Tuning an antibody against an archaeal Toprim protein

The target was a Toprim domain-containing protein from Candidatus Woesearchaeota: MSKELEELEDWVSKLRDSEKLIIVEGKKDKIALEKLGIRNIRTLKNPLYKEVEEIAALCKEVVILTDLDKEGKQLYGKIKKDLAKNGVKVDNRFREFLFKNTKLRQIEGICTYLNKI

The starting binder was an antibody Fv: VH: QVQLVQSGAEVKKPGASVKVSCKASGYTFTDNQINWVRQATGQGLEWMGGMLDDGTPVGYAQKFQGRVTMTTNTAISTAYMELSSLRSEDTAVYYCVRGRLFDLNRRKKVPPPPWGQGTLVTVSS VL: QSVLTQPPSASGTPGQRVTISCSGSSSYIGNARVSWYQQLPGTAPKLLIYSNNRRASGVPDRFSGSKSGTSASLAIGGLQSEDEADYYCAAAQLGDDIIVVFGGGTRLTVL

Predicted starting complex, target first:
Amino acid sequence: MSKELEELEDWVSKLRDSEKLIIVEGKKDKIALEKLGIRNIRTLKNPLYKEVEEIAALCKEVVILTDLDKEGKQLYGKIKKDLAKNGVKVDNRFREFLFKNTKLRQIEGICTYLNKI
Amino acid sequence: QVQLVQSGAEVKKPGASVKVSCKASGYTFTDNQINWVRQATGQGLEWMGGMLDDGTPVGYAQKFQGRVTMTTNTAISTAYMELSSLRSEDTAVYYCVRGRLFDLNRRKKVPPPPWGQGTLVTVSS
Amino acid sequence: QSVLTQPPSASGTPGQRVTISCSGSSSYIGNARVSWYQQLPGTAPKLLIYSNNRRASGVPDRFSGSKSGTSASLAIGGLQSEDEADYYCAAAQLGDDIIVVFGGGTRLTVL
Repeated sequence: MSKELEELEDWVSKLRDSEKLIIVEGKKDKIALEKLGIRNIRTLKNPLYKEVEEIAALCKEVVILTDLDKEGKQLYGKIKKDLAKNGVKVDNRFREFLFKNTKLRQIEGICTYLNKI
Repeated sequence: QVQLVQSGAEVKKPGASVKVSCKASGYTFTDNQINWVRQATGQGLEWMGGMLDDGTPVGYAQKFQGRVTMTTNTAISTAYMELSSLRSEDTAVYYCVRGRLFDLNRRKKVPPPPWGQGTLVTVSS
Repeated sequence: QSVLTQPPSASGTPGQRVTISCSGSSSYIGNARVSWYQQLPGTAPKLLIYSNNRRASGVPDRFSGSKSGTSASLAIGGLQSEDEADYYCAAAQLGDDIIVVFGGGTRLTVL
């Protein structure tokens, strides 16, 4: 088993066990993560100000797994800022791991990526 | 200032349906939630489901999926909960609650959300 | 069965401080926003505490909420006879659908 595969499977296990709310862009991202046994996944809904209020009512900390491309980074920044104004912290360790330690950039592709490494 | 008035007690047979109403006064429905909670005699509180004022579901408890329907008539500020295929264990007081049952993270103090007076539904053969 | 576990009963004498616990998985309790409800005999429940430790309007200062590790707690200081009631914790299960869970309830008796 490659070192990258071991680390990414450990990442999956830790995310699964965290029981934190995980925000993704869309249904394909959610389905991909659910195939890995990850639960507590919420697809981002519009309008964003209402979505941020809903999330803030539920919990104090979230994980944001928008895509790691330019648009996903912009969306991440906006959501993180709005959540912080509403007293919700973002655990950025899971997102940063993907950016630093993998070539994965689209969350919906995580299962295919795992099979190739 | 906001009052929630629920429909009166009902006696039903197993297999029937019941529809409980909850009328709000002193408040216009906008951007708020309606939740339904029941309590069997001598038992704890059990959340059934909730929806936004526009009829959009927030969620239903899995136990009631397929048996519960929640609707609104905003013109008369009234919410409805219908429970079908009644069983004896559905005997309970049913409450409506205007607002979230869990808190919004806001800096202002939040007034307690108003609850209806409760509707006793008795299911017996 | 509730995800949130409370002791079925608690008791105290007037003037005492009483605590009521609400337990769940450690990562869930630490992250979820917990609310507490009081239900006086024969009445609908009333919100006491929201967002773990914030009092709703009109709730006396002797009611406080906190979290510690694996549990949330409601504390009632300066216990009074009118505090005799059932107390419930509540939180939301996280996801696309919001699922509200109540604890099993704690009956507080004032001796």

Binder residues are labelled HC (heavy chain) or LC (light chain) and numbered sequentially along each chain; unlabelled residues are the target's. All structures and binding effects here were predicted by computation, and none was measured.

The site centred on a hydrophobic patch formed by Ala57 and Leu58, at the end of a helix, and the loop residues Leu21 and Cys59. Around it lay acidic Glu19 and Glu54, basic Lys30, Lys45 and Lys60, and a strand running from Ile41 to Thr43.

The first design swapped HC Phe102 to Asn and HC Asn105 to Lys, both in CDR-H3. With these swaps, recognition of the target was predicted to deteriorate. The phenylalanine had rested against Ala57 and Leu58, while HC Asn105 had grazed Ala56, Ala57 and Asn86. The variant could not be placed reliably, so the cause stayed unclear, and the starting antibody remained the working design.

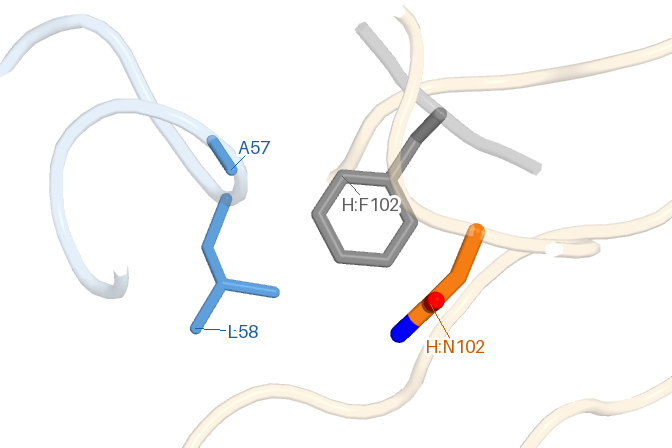
HC Phe102 to Asn beside Ala57 and Leu58, with the old side chain gray, the new one orange and target residues blue. Throughout, dashed lines are the polar contacts of just the one model drawn; the text goes by what most predictions agree on, which may be fewer bonds.

Pairing HC Phe102 to Met with LC Ala32 to Tyr impaired predicted binding. Methionine kept the position hydrophobic, while tyrosine added bulk where CDR-L1 had only brushed Leu58 and Cys59. No dependable model emerged to show what either did, and both were dropped.

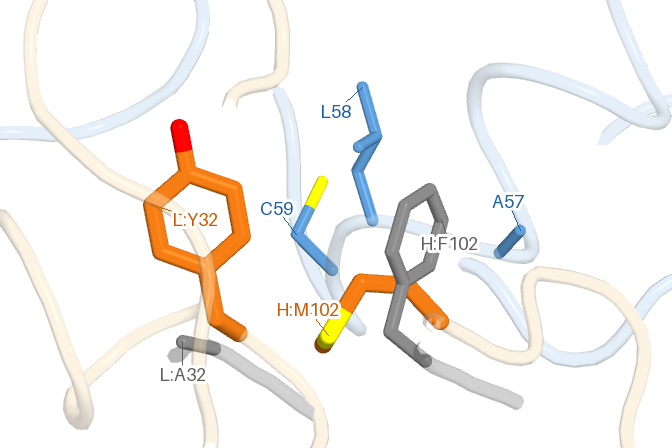
HC Phe102 to Met and LC Ala32 to Tyr, overlaid on the earlier pose near Ala57, Leu58 and Cys59.

The binder with HC Gln33 to Arg and HC Asn105 to Ser was expected to bind more avidly than the working design. The glutamine, in CDR-H1, had made no lasting contact, whereas arginine formed a salt bridge with Glu54. The serine merely skimmed Ala57. The new charge pair was a plausible cause, though neither swap was tested alone. Both were carried forward.

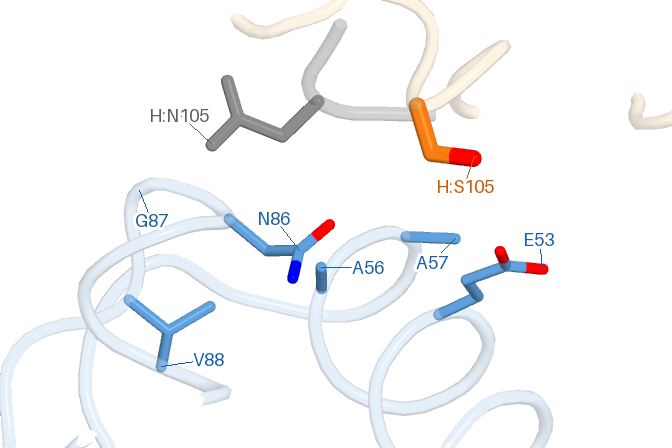
HC Asn105 to Ser near Ala56, Ala57 and Asn86.

Where LC Arg33 to Trp and LC Asn52 to Tyr were made, computed affinity climbed. Like the arginine, the CDR-L1 tryptophan covered Ala57 through Lys60 and hydrogen-bonded to the backbones of Ala56 and Leu58, though bonds to Cys59 and Gly87 disappeared. LC position 52, in CDR-L2, still hardly reached Lys60. Nearby, LC Ser27 gained hydrogen bonds to Glu19, and LC Asn31 let go of Lys60 and Glu61. A neutral ring may have suited the patch beside Lys60 better than a positive charge. Both swaps stayed.

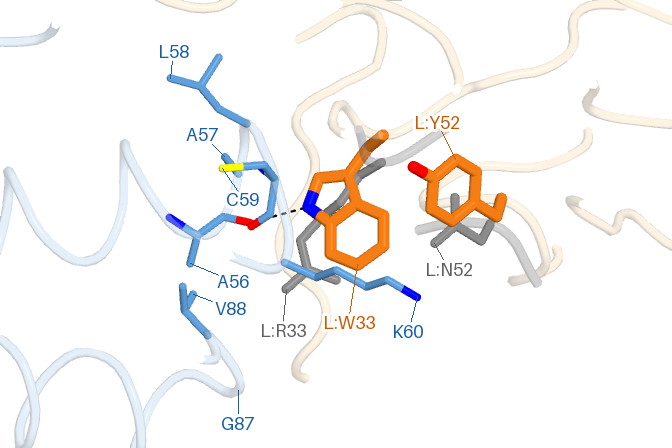
LC Arg33 to Trp and LC Asn52 to Tyr, with Ala56 through Lys60 and Gly87.

After LC Asp96 to Tyr and LC Ile98 to Gln, both in CDR-L3, the modelled interface was far less stable. The aspartate had formed salt bridges with Lys30 and Lys45 and hydrogen bonds with Arg42 and Thr43, and the isoleucine had leaned on Leu58. The variant found no convincing position, perhaps because it gave up both charge pairing and hydrophobic contact. It was discarded.

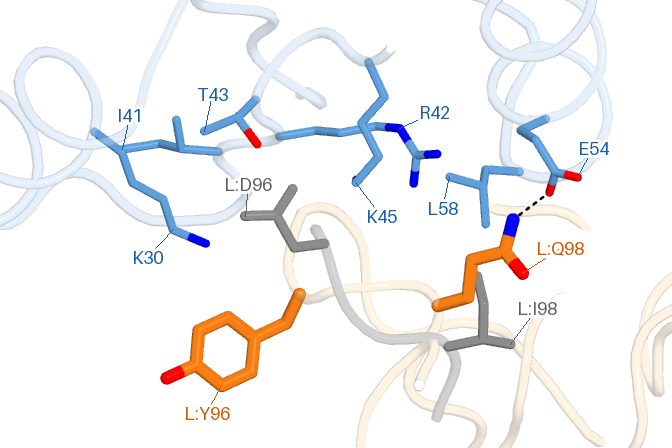
LC Asp96 to Tyr and LC Ile98 to Gln, with Lys30, Arg42, Thr43, Lys45 and Leu58.

With HC Asp103 to Val and LC Leu94 to Tyr, recognition was predicted to deteriorate sharply. Valine removed a negative charge that had sat close to Glu54, which would ordinarily be welcome. The leucine, however, had nestled among Leu21, Asn40, Leu58 and Cys59, where tyrosine may have been too large. There was no trustworthy structure to confirm this, and neither swap was kept.

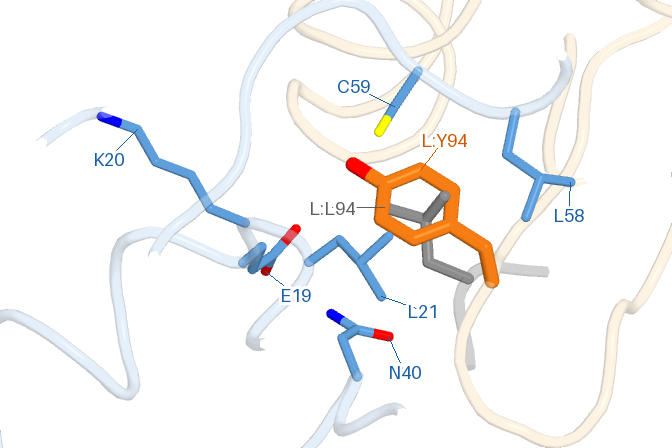
LC Leu94 to Tyr among Leu21, Asn40, Leu58 and Cys59.

Combining HC Phe102 to Ile with HC Ser105 to Asn improved predicted binding. The phenylalanine had lain against Leu58, and the serine had by now lost steady contact. Isoleucine and the restored asparagine each only brushed Ala57, so the contacts did not explain the gain. This became the working design.

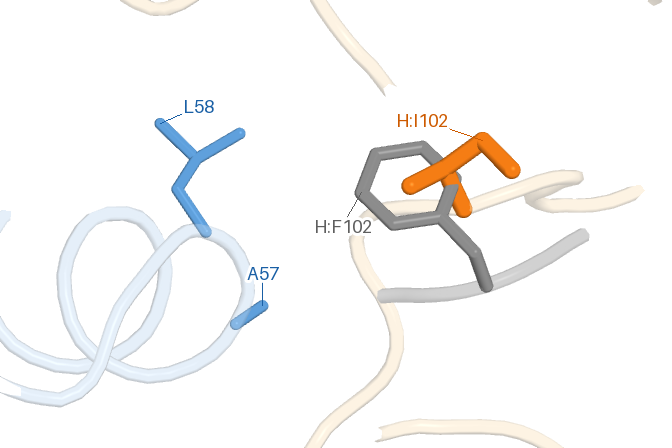
HC Phe102 to Ile beside Ala57 and Leu58.

The binder with LC Ser27 to Thr and LC Trp33 to Ile was expected to bind far less avidly. Threonine lost the serine's hydrogen bonds to Glu19 and Asn40. Isoleucine touched only Leu58, giving up the tryptophan's broad coverage and backbone bonds. New CDR-H3 contacts with Ala57 and Lys60 apparently could not compensate, and the working design stood.

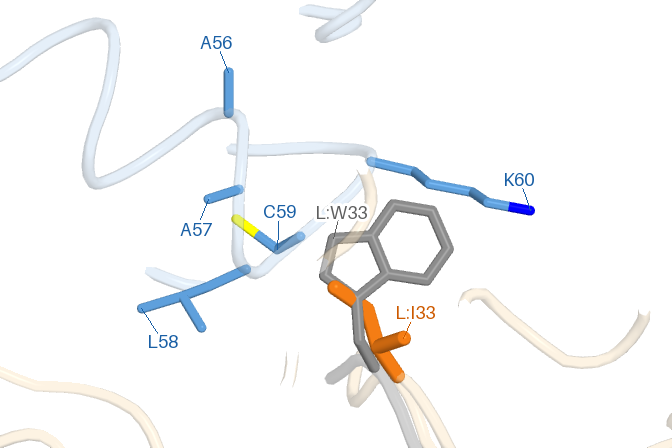
LC Trp33 to Ile against Ala56 through Lys60.

Where LC Ala32 to Leu and LC Gly95 to Asp were made, computed affinity fell steeply. The alanine had sat at the edge of Leu58, and the glycine's backbone had hydrogen-bonded to Arg42. Larger side chains may have crowded these spots, although the variant's placement was too uncertain to tell. Both swaps were left behind.

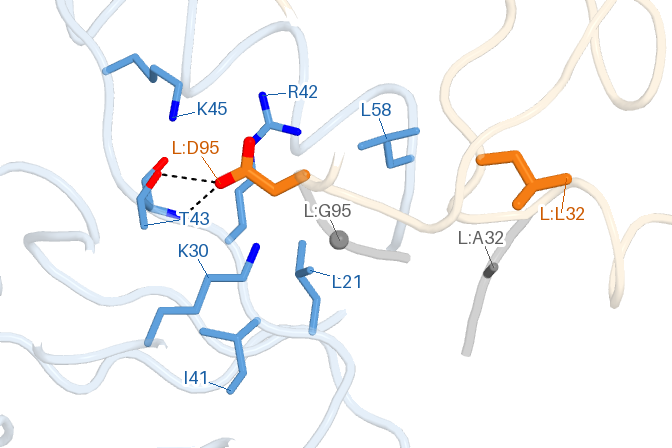
LC Gly95 to Asp and LC Ala32 to Leu, with Leu21, Ile41 through Thr43 and Leu58.

The interface after LC Ala32 to Tyr and LC Trp33 to Phe was predicted to be much less stable. Tyrosine reached Cys59, and phenylalanine still covered Ala57 through Lys60, but the hydrogen bonds to Ala56 and Leu58 vanished, as did the one from LC Ser27 to Asn40. Phenylalanine lacks tryptophan's ring NH, and the bulky tyrosine may have shifted the loop, but this design could not separate the two effects. It was set aside.

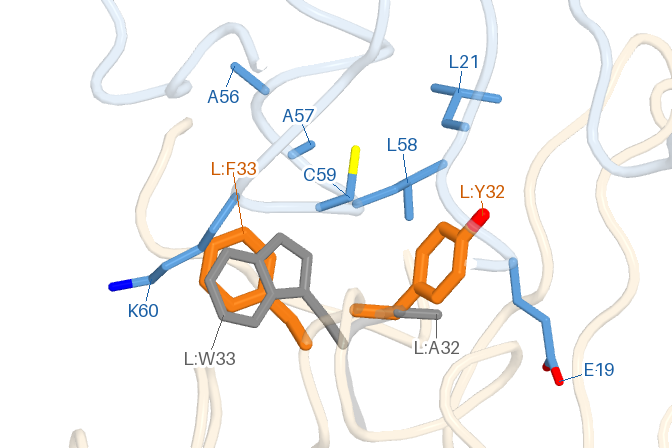
LC Trp33 to Phe and LC Ala32 to Tyr, with Glu19, Leu21 and Ala56 through Lys60.

With LC Leu94 to Ser and LC Gly95 to Ile, predicted recognition deteriorated severely. Serine removed most of the side chain that had met Leu21, Asn40 and Leu58, while isoleucine added a branched one where the backbone had bonded to Arg42. Either could have unseated CDR-L3, and no clear binding mode emerged. The working design was unchanged.

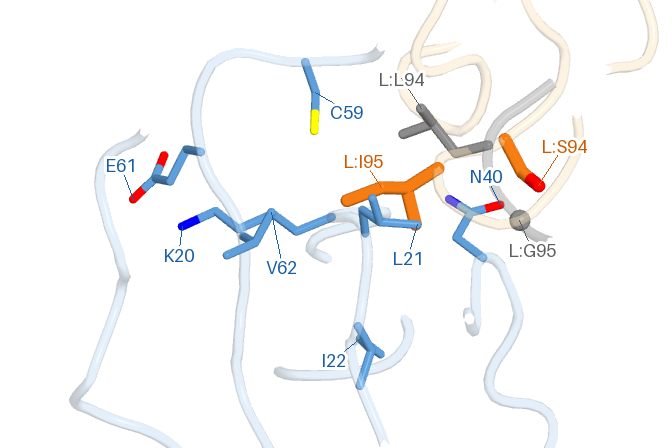
LC Gly95 to Ile and LC Leu94 to Ser, overlaid on the earlier pose near Leu21, Asn40 and Cys59.

Swapping HC Arg100 to Tyr along with LC Asp96 to Glu impaired modelled binding. In CDR-H3, tyrosine traded a salt bridge with Glu54 for contact with Ala57. The glutamate kept the bridges to Lys30 and Lys45 and the bonds to Thr43. The lost charge pair therefore seemed the likelier cause, though the longer acid might also have cost something. Neither swap was retained.

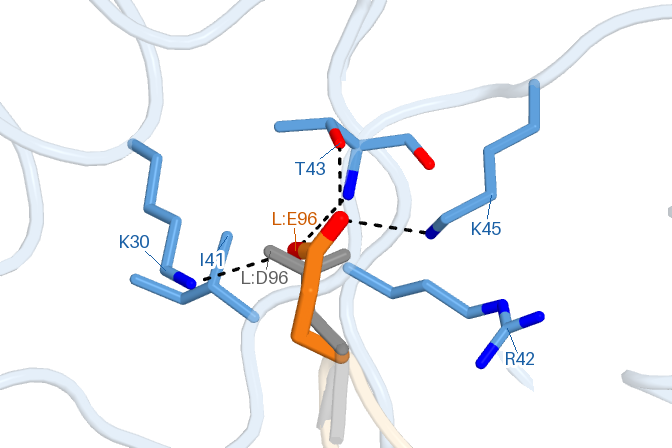
LC Asp96 to Glu with Lys30, Arg42, Thr43 and Lys45.

The binder with LC Trp33 to Phe and LC Ala92 to Pro was expected to bind far more avidly than the working design. Phenylalanine again covered Ala57 through Lys60 and lost the Ala56 bond, but this time kept its backbone bond to Leu58. The CDR-L3 proline pressed against Leu58, which alanine had scarcely reached, while LC Leu94 lost that contact. HC Arg106 also gained hydrogen bonds to the backbones of Ala56, Asn86 and Gly87. Proline may have stiffened its loop in a useful shape, and the contrast with the earlier phenylalanine design suggested that the partner swap mattered greatly. Both swaps were adopted.

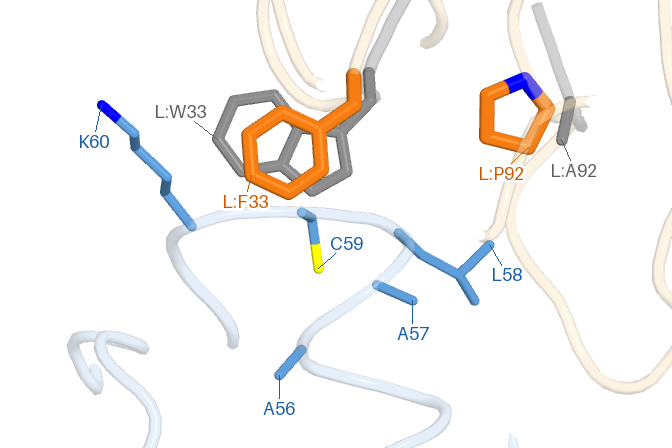
LC Trp33 to Phe and LC Ala92 to Pro against Ala56 through Lys60.

Where HC Arg33 to Leu and LC Asn31 to Thr were made, computed affinity dropped sharply. The arginine by now only grazed Glu54, whereas the asparagine bonded to the backbones of Ser18 and Glu19 and lay against Lys20. Threonine may have been too short to make those bonds, but no reliable structure showed which loss mattered. The pair was rejected.

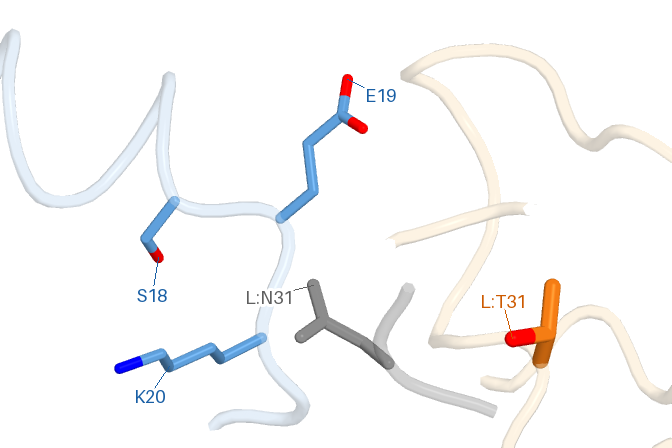
LC Asn31 to Thr, overlaid on the earlier pose beside Ser18, Glu19 and Lys20.

The best design overall carried HC Gln33 to Arg, HC Phe102 to Ile, LC Arg33 to Phe, LC Asn52 to Tyr and LC Ala92 to Pro. It had a confidently modelled interface and was predicted to bind far better than the start.

Its sequence was: VH: QVQLVQSGAEVKKPGASVKVSCKASGYTFTDNRINWVRQATGQGLEWMGGMLDDGTPVGYAQKFQGRVTMTTNTAISTAYMELSSLRSEDTAVYYCVRGRLIDLNRRKKVPPPPWGQGTLVTVSS VL: QSVLTQPPSASGTPGQRVTISCSGSSSYIGNAFVSWYQQLPGTAPKLLIYSYNRRASGVPDRFSGSKSGTSASLAIGGLQSEDEADYYCAAPQLGDDIIVVFGGGTRLTVL

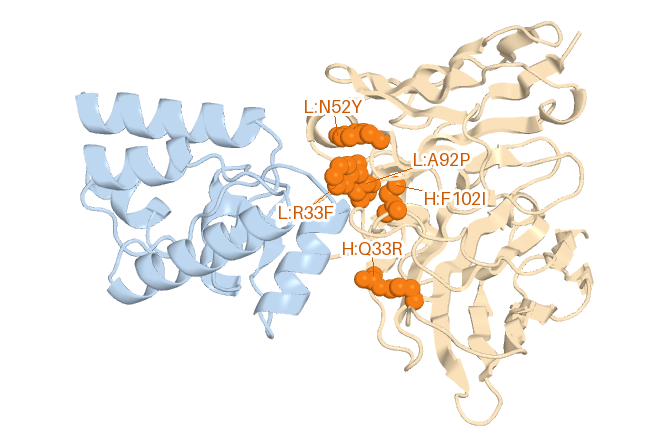
The final complex, with the target pale blue, the binder pale orange and side chains that differ from the start as orange spheres.

The predictions favored an interface carried mainly by the light chain, with an aromatic ring at LC position 33 over Ala57 through Lys60, and with LC Pro92, LC Leu94 and LC Ile98 supplying hydrophobic contact around Leu58 and Leu21. They also favored an acid at LC position 96 between Lys30 and Lys45, glycine at LC position 95 beside the strand, and polar LC Ser27 and LC Asn31 near Glu19. The best design kept HC Arg33 and HC Arg100, both earlier partners of Glu54, while HC Arg106 and HC Arg107 bonded to the backbone from Lys85 to Gly87.

The predictions disfavored designs that enlarged LC Ala32 or LC Gly95, replaced LC Leu94, put isoleucine in place of the ring at LC position 33, or removed the charge at LC position 96. Because the swaps always came in pairs, each of these preferences remained an inference.